An isoleucine on one of the target's helices sat in the middle of this site, with two leucines nearby and acidic residues, glutamines and threonines around the rim. The target was a response regulatory domain-containing protein from Cytophagales, possibly just one domain of it, and the binder was a 66-residue minibinder. All structures and binding effects here were computed, and none was measured.

Target sequence: METKHVLMIDDDEDDFLLLQIAFQQHAPWLKLTWFESSDAFLSSRVWLHQPIHLFVFDLLIGENEPHWQADLRQQIGCEAVPMVIHSGSELAGNRDDMLDEGAVDFLVKPSTTDETRQVVERMLLHVA

Starting binder: PRRPPAGTPAGRREEREEREERIALRGEMLVILLRILARVRDPERARSLADLVAKVTARFMELLAQ

In silico complex, binder last:
Amino acid sequence: METKHVLMIDDDEDDFLLLQIAFQQHAPWLKLTWFESSDAFLSSRVWLHQPIHLFVFDLLIGENEPHWQADLRQQIGCEAVPMVIHSGSELAGNRDDMLDEGAVDFLVKPSTTDETRQVVERMLLHVA
Amino acid sequence: PRRPPAGTPAGRREEREEREERIALRGEMLVILLRILARVRDPERARSLADLVAKVTARFMELLAQ
Repeated sequence: METKHVLMIDDDEDDFLLLQIAFQQHAPWLKLTWFESSDAFLSSRVWLHQPIHLFVFDLLIGENEPHWQADLRQQIGCEAVPMVIHSGSELAGNRDDMLDEGAVDFLVKPSTTDETRQVVERMLLHVA
Repeated sequence: PRRPPAGTPAGRREEREEREERIALRGEMLVILLRILARVRDPERARSLADLVAKVTARFMELLAQ
């Protein structure tokens, strides 16, 4: 069975560490790779050497242009790979905008351990 | 719901409660990670998890020091 690979771009390392623990607990068969920026991801060339089955993108990364997520996927030819947005807040306009741009889900960053399980379960729906 | 303005008594209480929630979540997740590490048998996975414990612990200590 092929290992499924989730790729996260989020400039807050603490968000990555919390998600990595949640994967270890609820989905240890998933590989999670993290980059702190789009530039770090592009420099790695990881998509050329490893399949990616789900993108997890922060909604806002400080210096990035609005809607950078769709532009990045188009730039590297990975538009067929599902993306979920992982945001610190749920502003209705942002959710609708991201879904219109091709996100398959919009997830609010968790505040409790129960919420971390729910986030992983929602991500799993899109990896399979 | 509307967030109270920063610097007011209500705003300071909300900020403190949010910080306490972040501390509590990280502490609970660290306990979960340690329980996973205690049960893992693969030495390479154990080393990887131990490295994660060390990193999470360091970030937790930084949060507590704020």

From the binder's first helix, M29 and L33 lay against that isoleucine, target I21, while L52 and V56 reached it from the second. Binder R26 and R59 formed salt bridges with target D14, and binder K55 formed one with target E13. Each step made one swap in the reference, meaning the best design so far, and was compared with it.

Once L33M was introduced, the predicted interaction with the target weakened. On the binder's first helix, both leucine and methionine rested on target I21, so the contacts did not explain the loss. The more flexible methionine may have paid more to settle into the same place.

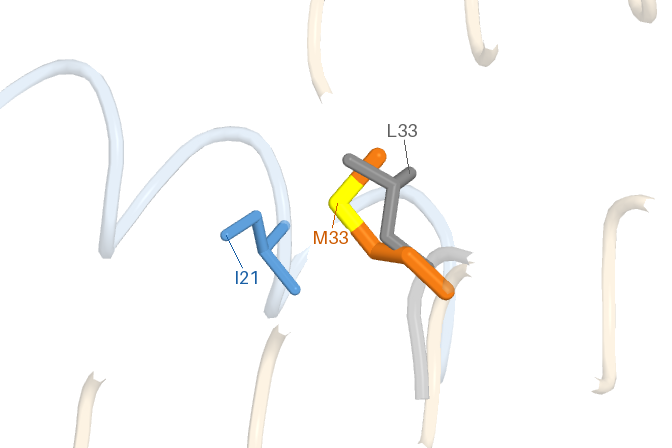
L33M beside target I21, with the old side chain in gray, the new one in orange and the target residue in blue. Dashes in these pictures mark polar contacts in a single prediction; some don't hold up in repeat predictions, and the text doesn't count them.

The sequence containing I36F was predicted to bind far more loosely. Binder I36, a turn further along that helix, had nestled against target Q24 and Q25, but with phenylalanine no reliable complex emerged. The rigid ring was probably too bulky for the space over those glutamines.

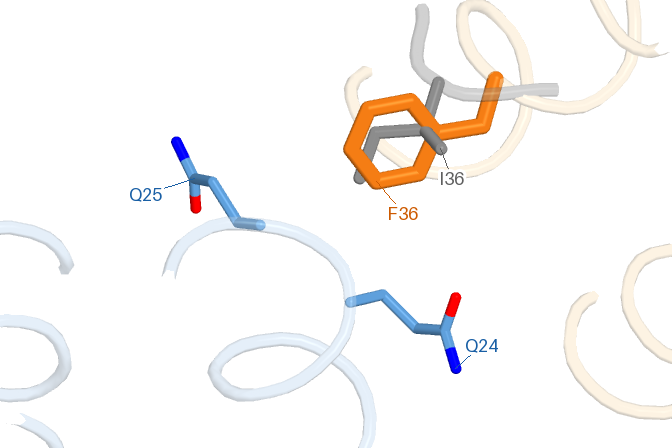
I36F with target Q24 and Q25.

The I32L variant was a weaker predicted binder than the reference. Isoleucine at this first-helix position spanned target Q25 and T113, whereas leucine kept only T113. The two side chains are the same size, which suggested that the position of the branch mattered for reaching the glutamine.

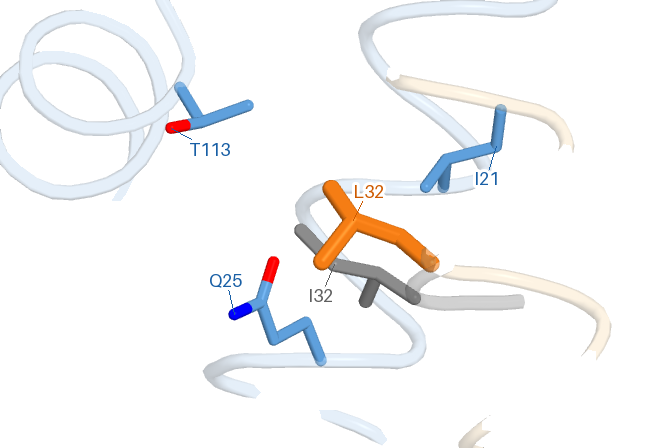
I32L among target I21, Q25 and T113.

With L52I in the binder's second helix, the modelled interaction weakened. Leucine had leaned on target Q20 and I21, and the isoleucine version could not be placed with confidence. Branching next to the backbone may have fitted poorly against the target helix.

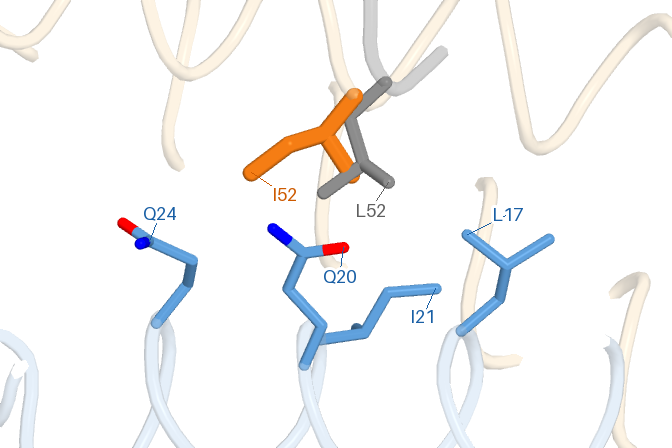
L52I facing target L17, Q20, I21 and Q24.

The sequence carrying L25I was expected to bind more loosely. Binder L25, on the first helix, lay along target S111, T112 and T113, where a loop runs into a helix. Isoleucine kept only T112, and binder M29 also lost target T113, although binder E28 gained a hydrogen bond to it. The altered shape seemed to disturb the neighbouring packing.

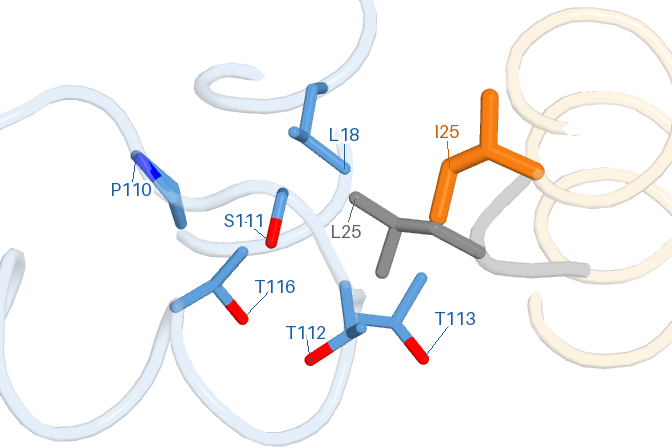
L25I with target L18, P110 through T113, and T116.

The E21R variant was a stronger predicted binder and became the new reference. The first-helix glutamate had only grazed target S111, and arginine made no lasting contact, so direct contacts did not account for the gain. Trading a negative charge for a positive one may have suited a site bearing target D12, E13 and D14.

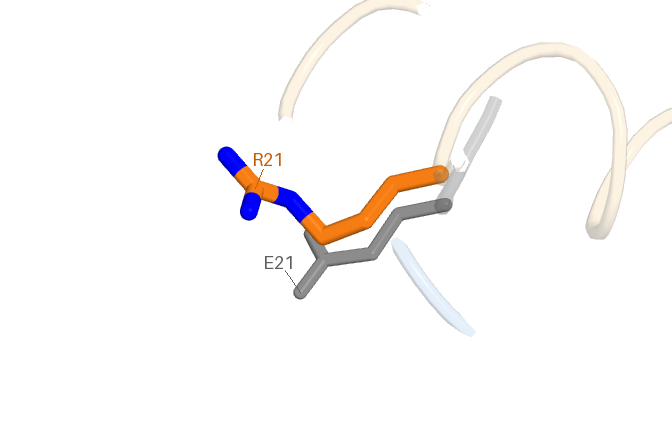
E21R, with no target residue near enough to be drawn.

Once M29I was added to that reference, the computed interaction weakened. Methionine had stretched from the first helix across target L18, I21, A22, T113 and T116, while the shorter isoleucine met only L17 and I21. Binder L25 left target S111 through T113 for D14 and L18, and binder R22 gained a salt bridge to target D12. Methionine's reach apparently helped hold the binder across both target helices.

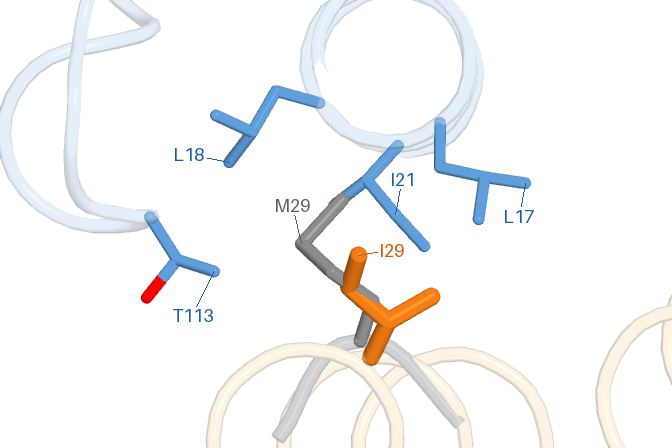
M29I with target L17, L18, I21 and T113, the old binder laid onto the new pose.

The sequence containing E28D bound more loosely in the prediction. Glutamate on the first helix rested against target T113, which aspartate, one carbon shorter, hardly reached. Binder M29 also lost target T116, while binder L25 and L52 picked up target L18 and I21, respectively. Since the charge was unchanged, shorter reach or aspartate's poorer fit in helices was the likelier cause.

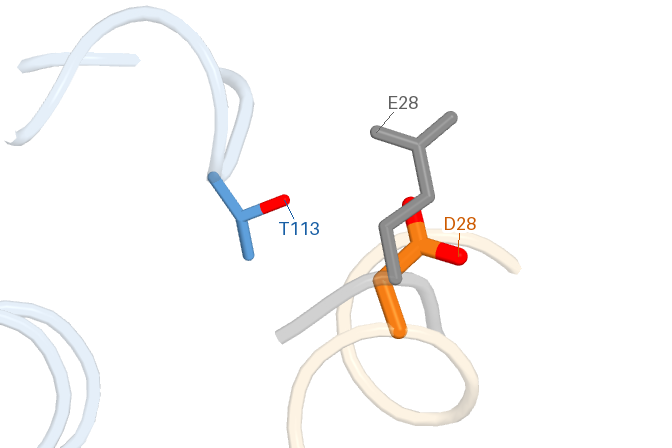
E28D next to target T113.

The V56W variant was about level with the reference in predicted binding and was not kept. Valine on the second helix touched target L17 and I21, and tryptophan added L18. Other contacts were traded: target L18 gained binder L25 but lost M29, and binder R59 moved its packing from target L17 to D14. There seemed to be room for a large ring, with gains and losses cancelling.

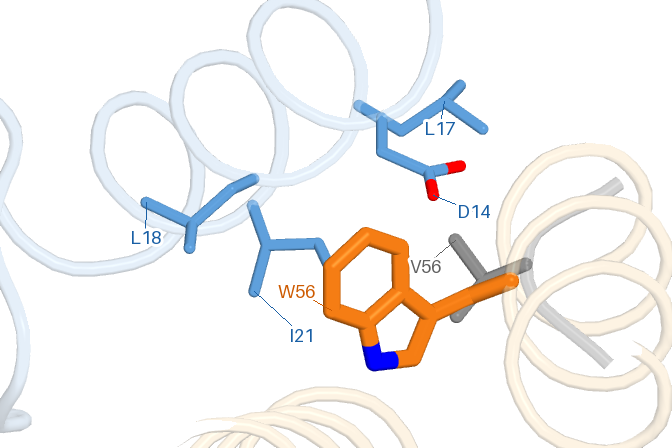
V56W among target D14, L17, L18 and I21.

When L52M went in, the predicted interaction weakened sharply. In this reference the leucine lay against target Q20, and methionine kept that contact and extended to Q24. However, binder V56 lost target I21 and binder R59 lost target L17. The longer side chain may have eased the second helix away from the hydrophobic centre.

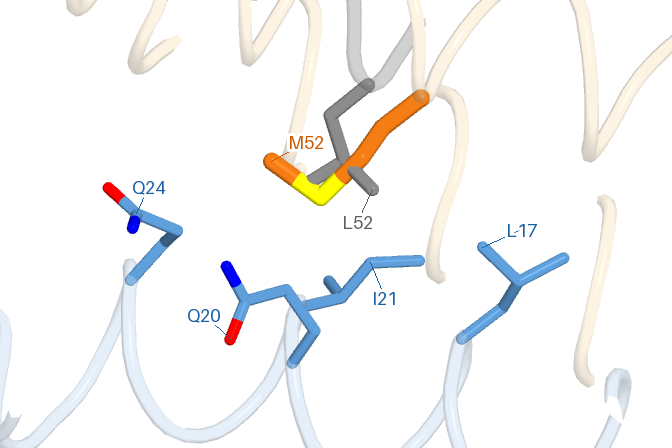
L52M alongside target L17, Q20, I21 and Q24.

The sequence with L25K was predicted to bind about as tightly as the reference, which stayed in place. Lysine gave up leucine's packing on target S111 through T113 and merely brushed L18 and S111. Binder M29 exchanged target A22 and T116 for D14 and L17, binder V56 lost target I21, and binder R22 formed a salt bridge with target D12. That bridge and the added positive charge may have offset the lost packing.

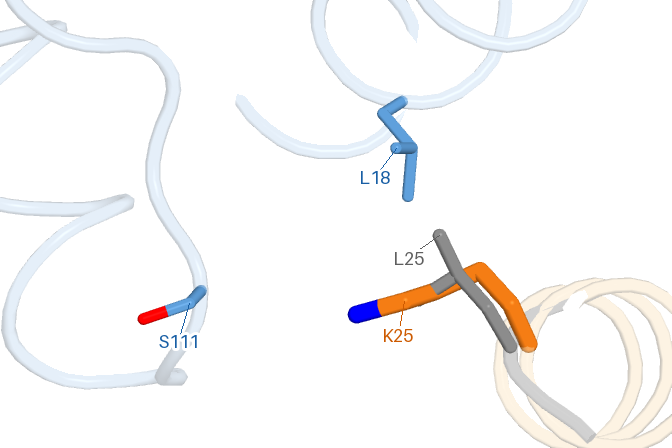
L25K near target L18 and S111, the old binder superposed on the new pose.

The L49H variant was a far weaker predicted binder. Leucine on the second helix had covered target Q24, and histidine left no dependable binding pose. Glutamine offers a short hydrocarbon stem for packing, which leucine presumably matched better than a flat, polar ring did.

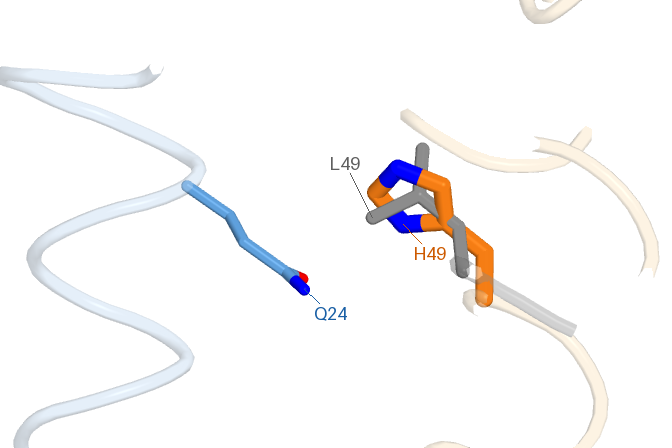
L49H beside target Q24.

Once L52K was introduced, the modelled interaction became much weaker. Leucine's contact with target Q20 gave way to a complex with no trustworthy arrangement. Lysine is long, flexible and costly to shield from water, any of which could have hurt at this second-helix position.

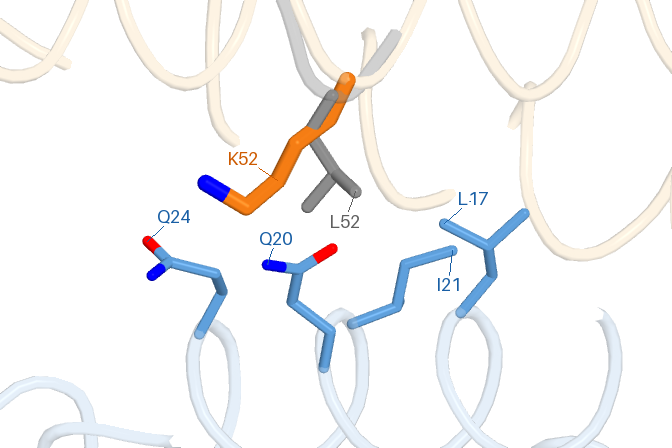
L52K with target L17, Q20, I21 and Q24.

The sequence containing L52T was computed to bind far more loosely. Threonine replaced leucine's packing on target Q20 with a hydrogen bond. As with methionine, binder V56 lost target I21 and binder R59 lost target L17, though here R59 gained packing on target D14. Taken together, the swaps at this position suggested that leucine's particular shape seated the second helix, and that neither hydrophobicity alone nor a hydrogen bond could substitute.

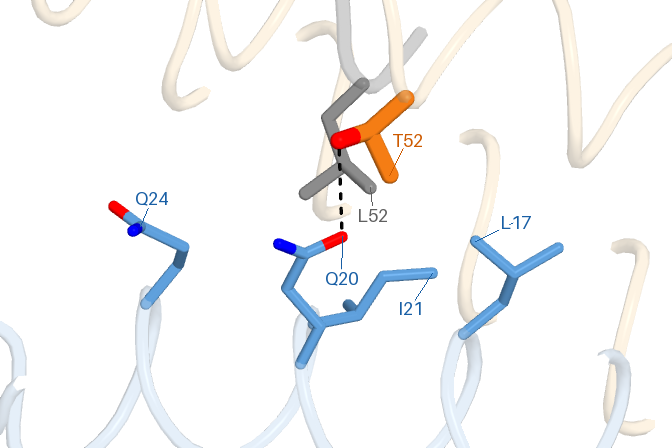
L52T opposite target L17, Q20, I21 and Q24.

The I36Y variant was predicted to be a much weaker binder than the reference. Where isoleucine had fitted against target Q24 and Q25, tyrosine yielded no convincing pose. Phenylalanine had behaved the same way, pointing to ring bulk more than to the hydroxyl.

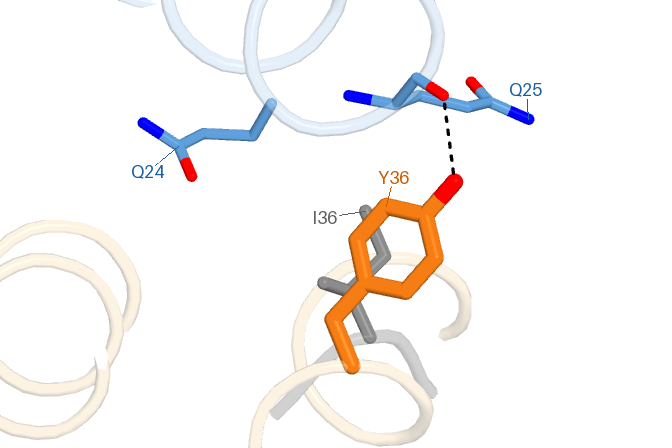
I36Y beside target Q24 and Q25.

With E28I in place, the predicted interaction persisted roughly unaltered, and the swap was not carried forward. Isoleucine widened glutamate's contact with target T113 to include S111 and T112, but the binder shifted and its L25 lost those same residues. Binder R21 and R22 gained salt bridges to target D12, and binder M29 reached target D14. One side chain appeared to have taken over another's job for no net benefit.

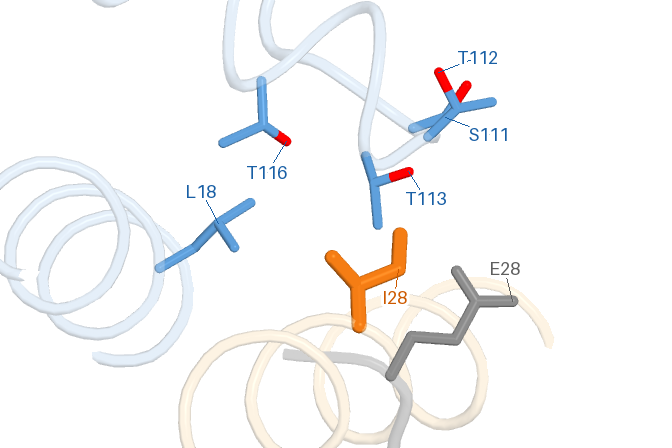
E28I with target L18, S111, T112, T113 and T116.

The sequence containing L25Y was predicted to bind far more tightly and became the reference. Tyrosine kept leucine's contacts with target S111, T112 and T113, added L18 and P110, and hydrogen-bonded to T116. Binder V56 and R59 both lost target L17. The ring probably filled the space between the target's loop and helix while the hydroxyl anchored it, a combination that leucine, isoleucine and lysine could not offer.

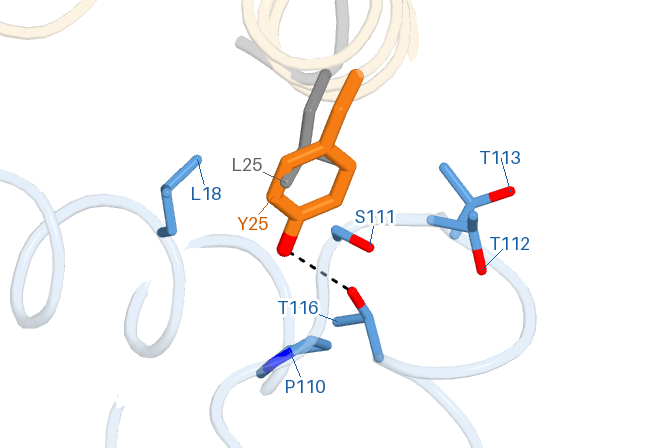
L25Y with target L18, P110 through T113, and T116.

The best design overall carried E21R and L25Y, and its predicted binding was far better than that of the start, with a confidently modelled interface.

Final binder: PRRPPAGTPAGRREEREERERRIAYRGEMLVILLRILARVRDPERARSLADLVAKVTARFMELLAQ

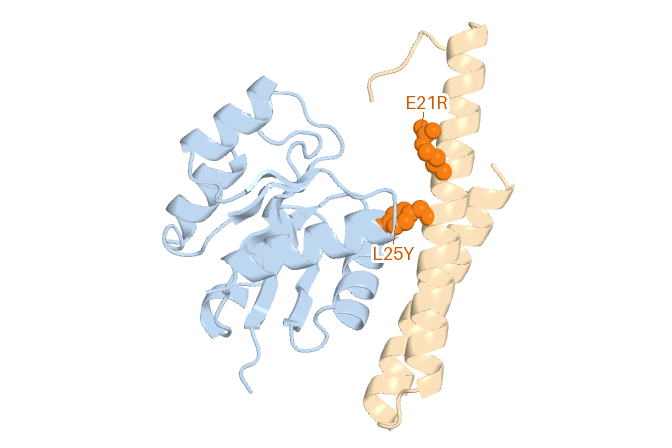
The whole final complex, with the target in pale blue, the binder in pale orange and the changed side chains, R21 and Y25, as orange spheres.

For anyone designing against this target, the predictions favored a hydrophobic core of binder M29, L33 and V56 over target I21, with methionine's length linking the two target helices. Next to it they favored tyrosine at binder position 25, packed along target P110 through T113 and hydrogen-bonded to T116. Target Q20, Q24 and Q25 were best served by aliphatic side chains of a particular shape: isoleucine at binder positions 32 and 36, and leucine at 49 and 52. Positive charge seemed to suit the acidic edge, where binder R26 and R59 made salt bridges, though neither was varied, and R21 helped without a steady contact.

The predictions went most strongly against aromatic rings at binder position 36, histidine at 49, and methionine, lysine or threonine at 52. Even conservative-looking swaps at 25, 28, 29, 32, 33 and 52 cost predicted binding, while lysine at 25, isoleucine at 28 and tryptophan at 56 were tolerated without gain.